Designing a minibinder against a tail fiber assembly protein

This site on a tail fiber assembly protein from Enterobacteriaceae poses a mixed chemical problem. One helix displays aromatic, aliphatic, acidic and neutral polar side chains close together, and the loops beside it expose both hydrophobic groups and backbone. A binder has to cover the greasy parts without stranding the polar ones. All structures and binding effects here come from computation, not experiment.

Target sequence: MKIYASKLTPGFYVEGISNIPDDAYEIGAELWNELLEGQTEGKTIDFTSTPPVLIEYVKTEEDYMAEAEAIRSQLRITADTEIAWRQDAVDAGIATEQEAAELAEWKKYRVLLMRVDTTKPVWPTVPGEQAS

Starting 67-residue minibinder: MTQRERDFLEVYAVLVDKYVKASRNRSRSSDVIARQMNQALQNWGAEQQAPTMRAFNAAVAERLRAQ

Modelled complex:
């Protein structure tokens, strides 16, 4: 089984299965497997090199924004949960003074959370993390 | 089974193993590997009937359960 790499159409190609680009060159199955293994560890394959080499992945701005959006989504779920039952207690007229105070802190936190700039995130402190 | 079919199964099985490993490591490259798998299937599907593809997918799925 012969494995090829291409610089102009970056990727791997297999003789007999894939259409081999005109600029493709053989790399062999051992190097192919090694490069894929590096990908599983978070590295990137640089096809501009001959042979291709592993490099450290460089996150893009889109990557950083997507990570920040995922973090904000998880934190929002927590805030919604903490607000919901405290709001119910207030609405039912059975909230303790502490529950009402904590409700106000969670509502403030949720507002600040939704205002976070996901291109340069600065996360608000989660209510209760510095409780002592 | 032809040599081409054996080669395809070998390529696809390697890609599945790497995808599973990348996903377990929470590596970003699981998406890259999934695109490679999809491309291999598209190239193969253009030359093979659907029953053959189902047989290959079943064999690979069984290999995943053994890991």

The binder's first helix lay along the target from Met1 and Trp32 to Thr40, while the following loop and the start of the second helix met target Gln39, Gly42 and Tyr57.

Mutant 1. p.Asn43Asp/p.Trp44Phe changed the second helix, where Asn43 grazed target Ile17 and Ser18 and Trp44 had no lasting contact. The predicted effect on binding was strongly positive, and both mutations were carried forward. Asp43 settled against both target residues and hydrogen-bonded to Ser18, while Phe44 brushed Ile17. A carboxylate is a good partner for a serine hydroxyl, which may have helped, but the gain belongs to the pair.

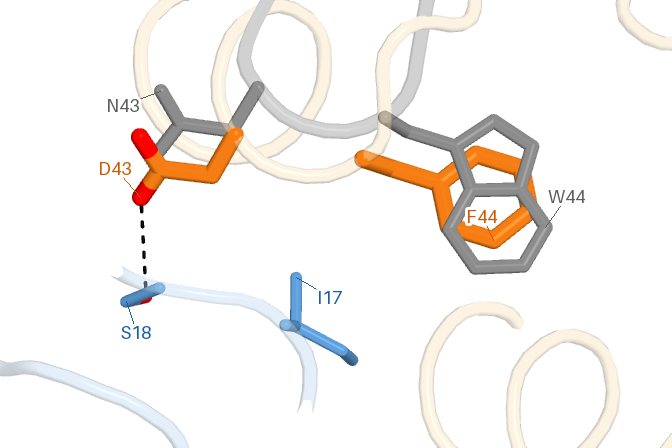
The p.Asn43Asp/p.Trp44Phe mutations beside target Ile17 and Ser18, with old side chains gray, new ones orange and target residues blue. Only one of the repeated predictions is pictured each time, with dashes for its possible hydrogen bonds; only those that persist from model to model count as bonds in the text.

Mutant 2. p.Leu15His replaced a first-helix leucine that rested on target Leu36. The result was likely a far poorer binder than the best design so far. His15 only skimmed target Trp32 and Leu36, and binder Ser27, Ser29 and Gln36 each lost a hydrogen bond. A polar ring probably suits this hydrophobic patch badly.

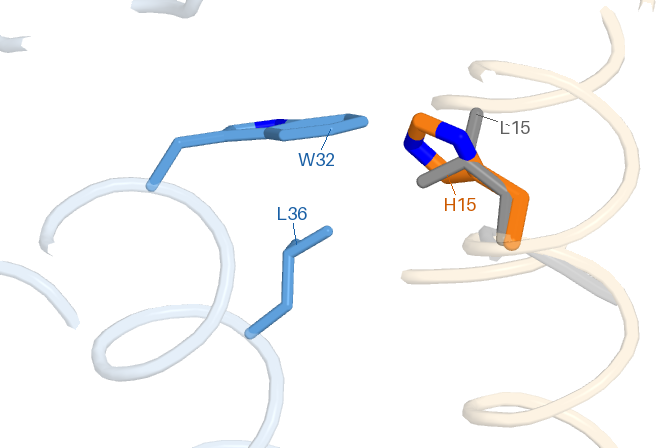
The p.Leu15His mutation with target Trp32 and Leu36.

Mutant 3. p.Phe44Leu removed the second-helix ring that lightly touched target Ile17. It was predicted to be detrimental to binding. Leu44 made the same faint contact, so the local picture does not explain the result, although binder Ser29, Ile33 and Gln36 lost contacts farther along the helix.

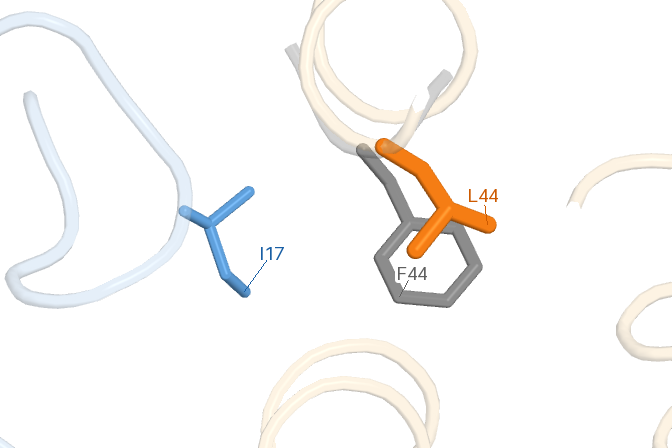
The p.Phe44Leu mutation next to target Ile17.

Mutant 4. p.Leu15Lys put a charge in place of the leucine lying against target Leu36. Versus the best design so far, modelled binding was much weaker. No reliable bound structure emerged. As with histidine, the likely trouble was a polar group facing a hydrophobic surface.

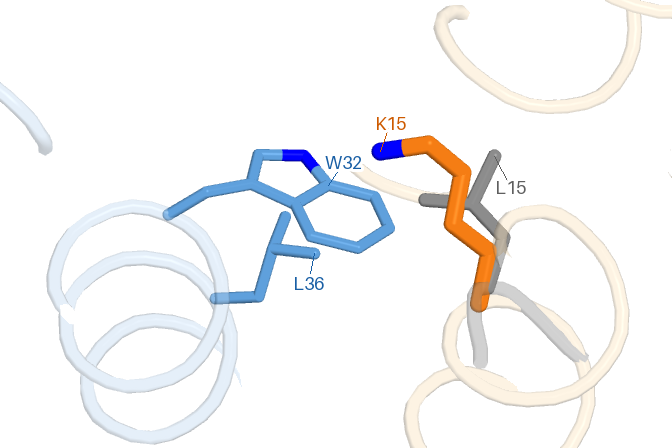
The p.Leu15Lys mutant laid onto the earlier pose, with target Trp32 and Leu36.

Mutant 5. p.Ser29Leu/p.Gln36Met exchanged two polar second-helix residues: Ser29 hydrogen-bonded to the backbone of target Gln39 and Lys43, and Gln36 to Gln39. Predicted binding trailed that of the best design so far. Met36 reached target Phe12 and Trp32, but Leu29 found no steady partner. The new hydrophobic contacts apparently did not repay the lost hydrogen bonds.

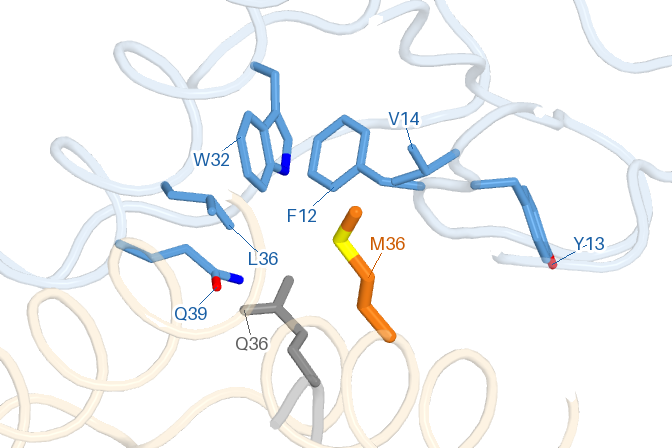
The p.Gln36Met mutation among target Phe12, Trp32, Leu36 and Gln39.

Mutant 6. p.Ser27Tyr/p.Ile33Thr altered a loop serine bonded to the backbone of target Gln39 and Gly42, and a second-helix isoleucine leaning on Gln39. With these mutations, computed binding weakened. Thr33 gained a hydrogen bond to Gln39, whereas Tyr27 held no stable contact. Tyrosine may be too long to put its hydroxyl where serine did.

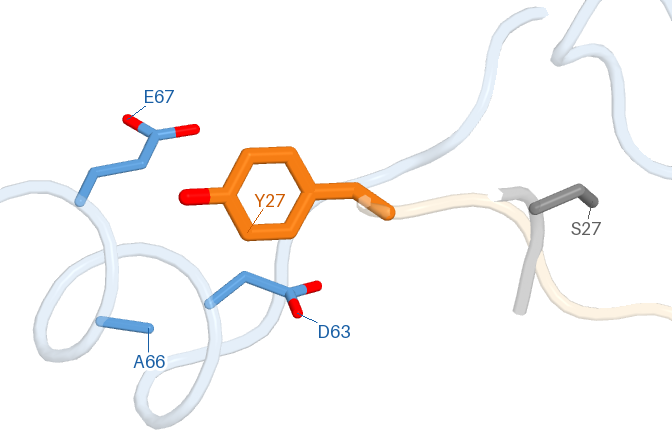
The p.Ser27Tyr mutation, with the old binder laid onto the new pose, near target Asp63, Ala66 and Glu67.

Mutant 7. p.Asp7Val/p.Gln36Arg changed first-helix Asp7, in slight contact with target Met1 and Ile17, and Gln36, the partner of target Gln39. The predicted effect was strongly negative. The complex could not be modelled with confidence. A longer, charged residue at 36 may have disrupted the pairing with Gln39, but valine, a poor helix former, could also be responsible.

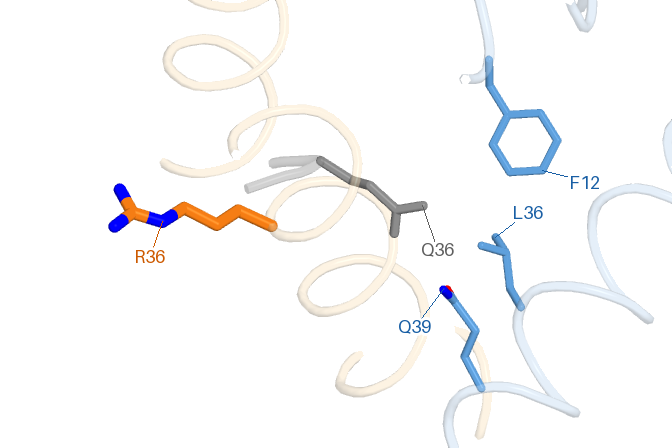
The p.Gln36Arg mutation with target Phe12, Leu36 and Gln39.

Mutant 8. p.Asp7Asn/p.Lys18Gln neutralized two first-helix charges. Asp7 grazed target Met1 and Ile17, while Lys18 lay across target Leu36, Glu37 and Thr40, with a salt bridge to Glu37 and a hydrogen bond to Asn33. This was likely a much poorer binder than the best design so far. It had no dependable pose. Losing the salt bridge is a plausible cause, though Asp7 changed too.

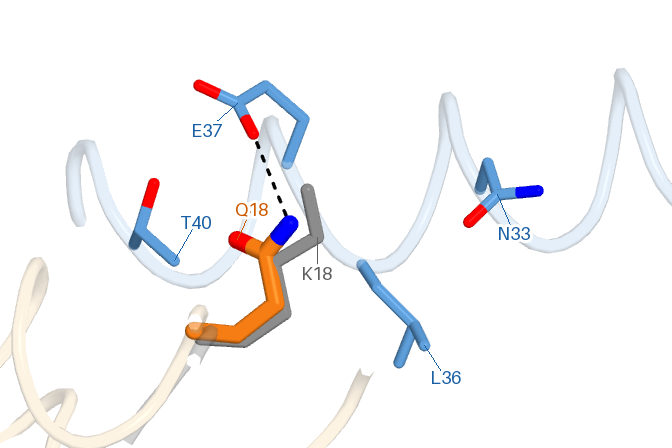
The p.Lys18Gln mutation facing target Asn33, Leu36, Glu37 and Thr40.

Mutant 9. p.Phe8Tyr/p.Ala22Arg enlarged two first-helix residues, Phe8 at the edge of target Ile17 and Ala22 against target Thr40. The pair was predicted to be highly detrimental. Both new residues contacted those same partners, but binder Leu15 shifted from target Leu36 to Trp32, and hydrogen bonds from binder Ser27 to Gly42 and binder Gln36 to Gln39 vanished. Fitting arginine into an alanine's space may have displaced the binder.

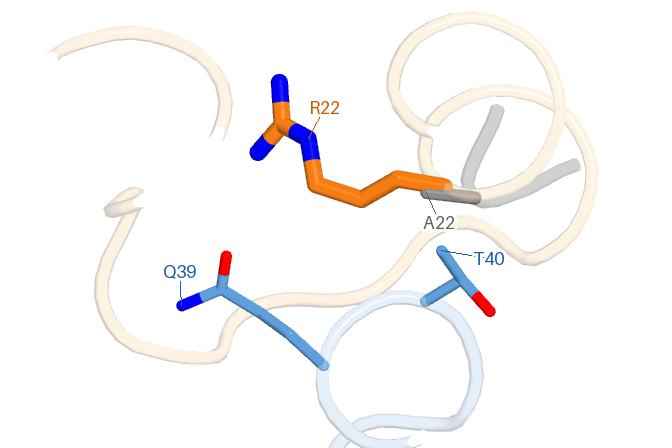
The p.Ala22Arg mutation beside target Gln39 and Thr40.

Mutant 10. p.Gln36Thr shortened the second-helix residue hydrogen-bonded to target Gln39. Against the best design so far, expected binding was weaker. Thr36 lost that bond and only brushed target Phe12, and several first-helix contacts rearranged. Glutamine's reach and amide probably both matter, consistent with the methionine and arginine mutants.

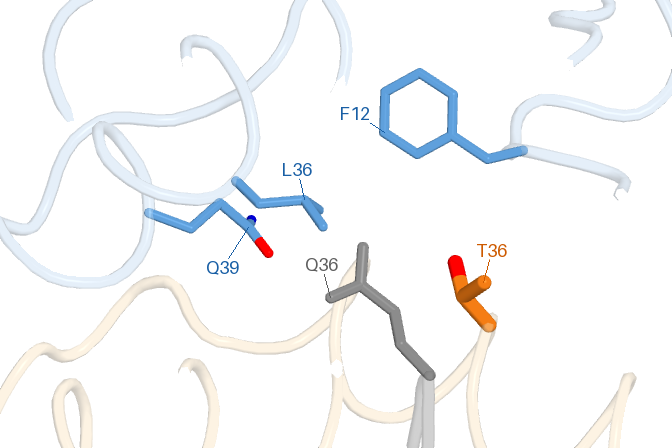
The p.Gln36Thr mutation with target Phe12, Leu36 and Gln39.

Mutant 11. p.Val14Arg replaced the binder's first-helix valine that sat on target Trp32. Predicted binding fell far behind that of the best design so far. No convincing complex was found, possibly because a long, charged side chain could not fit where a compact one had covered the indole ring.

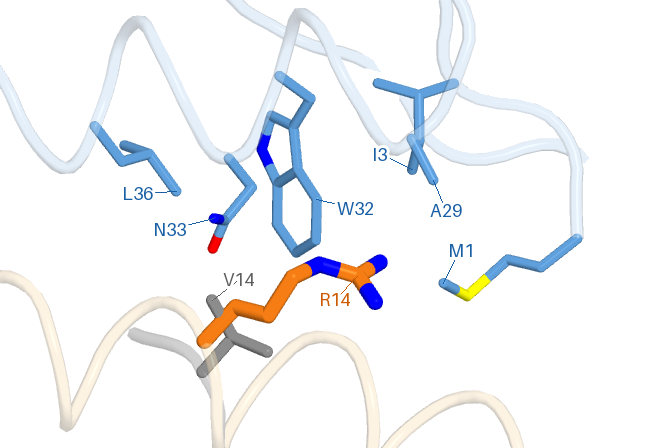
The p.Val14Arg mutant laid onto the earlier pose, near target Met1, Trp32, Asn33 and Leu36.

Mutant 12. p.Val11Ile added one carbon to a first-helix residue nestled among target Met1, Val14 and Trp32. With it, modelled binding held about steady, and valine was retained. Ile11 touched the same residues, suggesting room for a little more bulk but no reward for it.

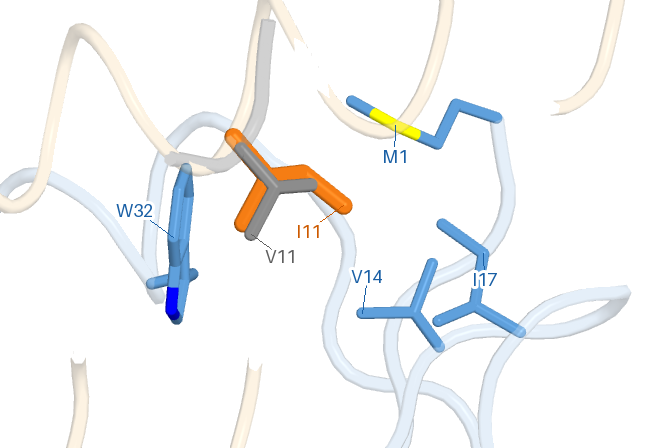
The p.Val11Ile mutation among target Met1, Val14, Ile17 and Trp32.

Mutant 13. p.Leu15Ile/p.Asp43Ala changed the leucine on target Leu36 and the aspartate on target Ile17 and Ser18. The computed effect was negative. Ile15 contacted target Trp32 instead, and Ala43 kept Ile17 but lost Ser18. Either the altered branching or the missing hydrogen bond could account for it.

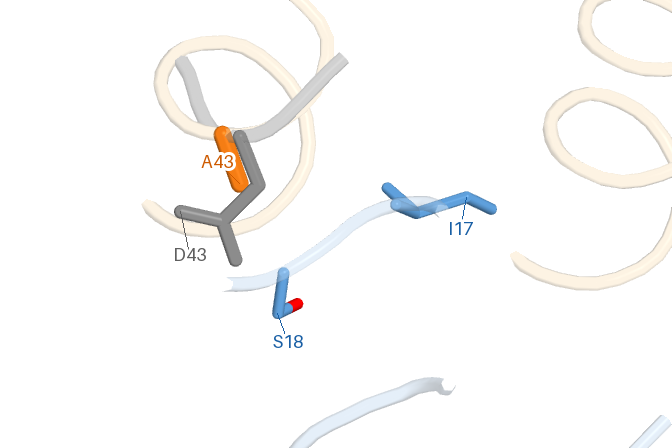
The p.Asp43Ala mutation beside target Ile17 and Ser18.

Mutant 14. p.Ser27Asn/p.Asp43Arg replaced the serine bonded to the backbone of target Gln39 and Gly42 and the aspartate bonded to target Ser18. The mutant was likely a poorer binder than the best design so far. Asn27 bonded to the backbone of target Thr40 instead and lay against Gly42, while Arg43 merely skimmed target Phe12, Tyr13, Ile17 and Ser18. Both sites may prefer their shorter polar residues.

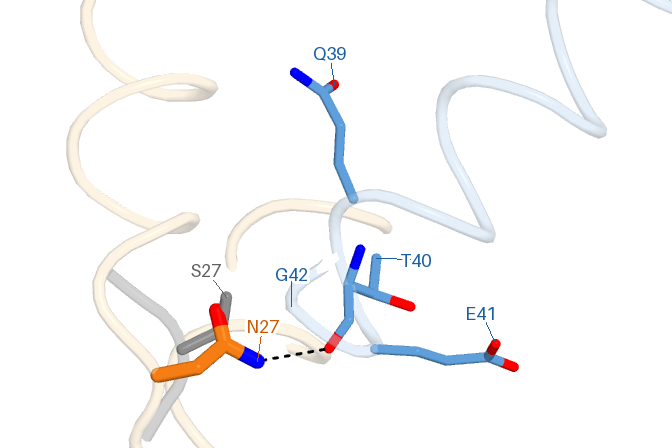
The p.Ser27Asn mutation along target Gln39, Thr40, Glu41 and Gly42.

Mutant 15. p.Asp43Ile/p.Phe44His swapped the partner of target Ser18 and the neighboring ring near target Ile17. This was predicted to be very harmful to binding. Both new residues made only glancing contacts, and binder Leu15, Ser27 and Ser29 also lost interactions. Isoleucine's side chain cannot hydrogen-bond to Ser18, which probably contributed.

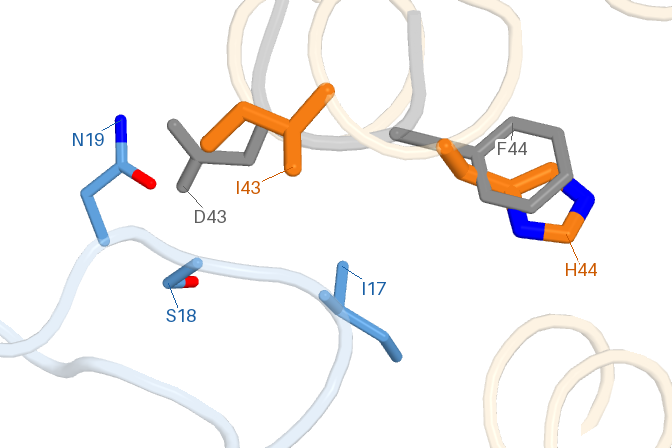
The p.Asp43Ile/p.Phe44His mutations with target Ile17, Ser18 and Asn19.

Mutant 16. p.Arg4Leu/p.Ala22Leu altered both ends of the first helix, where Arg4 hydrogen-bonded to the backbone of target Gly16 and Ala22 met target Thr40. Relative to the best design so far, predicted binding was far weaker. With no trustworthy pose, the cause is uncertain: leucine cannot supply Arg4's bond, and bulk at 22 may again have crowded Thr40.

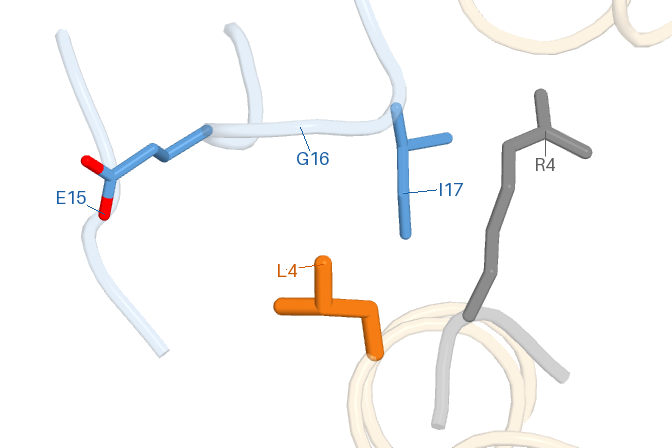
The p.Arg4Leu mutation near target Glu15, Gly16 and Ile17.

Mutant 17. p.Arg28Pro replaced a loop arginine that hydrogen-bonded to target Tyr57 and formed a salt bridge with target Asp63. Predicted binding surpassed that of the best design so far, and the mutation was carried forward. Pro28 rested on target Gly42 and Tyr57. Binder Ser27 gained contact with target Thr40, although binder Ser29 lost its bond to the Gln39 backbone. Proline may have stiffened the loop in a useful shape, and an exposed salt bridge is often worth little.

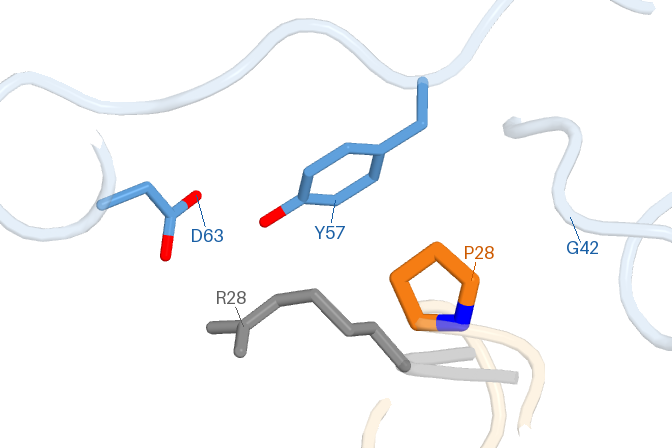
The p.Arg28Pro mutation with target Gly42, Tyr57 and Asp63.

Mutant 18. p.Glu10Asp/p.Ser29Leu shortened a first-helix residue lying on target Met1 and replaced the serine that touched target Gln39 and bonded to the Lys43 backbone. With this pair, computed binding weakened sharply. The binder could not be placed reliably. Both mutants carrying Leu29 fared poorly, which hints that the serine matters, though neither isolated it.

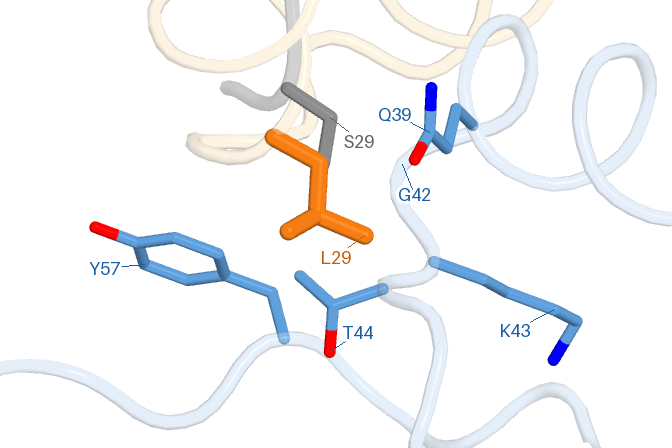
The p.Ser29Leu mutation, with the mutant laid onto the earlier pose, near target Gln39, Gly42, Lys43 and Tyr57.

The best design overall was p.Arg28Pro/p.Asn43Asp/p.Trp44Phe, with a confidently modelled interface and far better predicted binding than the start.

Final sequence: MTQRERDFLEVYAVLVDKYVKASRNRSPSSDVIARQMNQALQDFGAEQQAPTMRAFNAAVAERLRAQ

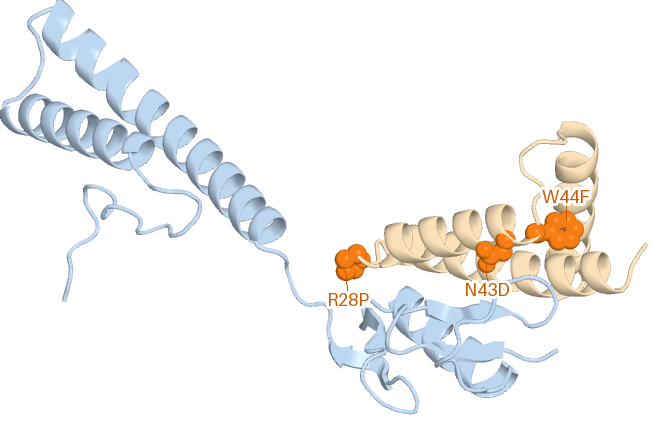
The final complex, with the target pale blue, the binder pale orange and the side chains changed by p.Arg28Pro/p.Asn43Asp/p.Trp44Phe as orange spheres.

For this target, the predictions favor aliphatic residues over its Met1, Trp32 and Leu36: valine or isoleucine at binder position 11, valine at 14 and leucine at 15. They also favor glutamine at 36 for target Gln39, proline at 28 against target Gly42 and Tyr57, and phenylalanine over leucine at 44. Less certainly, since the evidence comes from paired mutations, they favor lysine at 18 for target Glu37, alanine at 22 against target Thr40, aspartate at 43 for target Ser18, and arginine at 4 and serines at 27 and 29 for exposed target backbone. They argue against polar or charged groups on the hydrophobic patch, bulk at position 22, and trading well-placed hydrogen bonds for larger greasy side chains.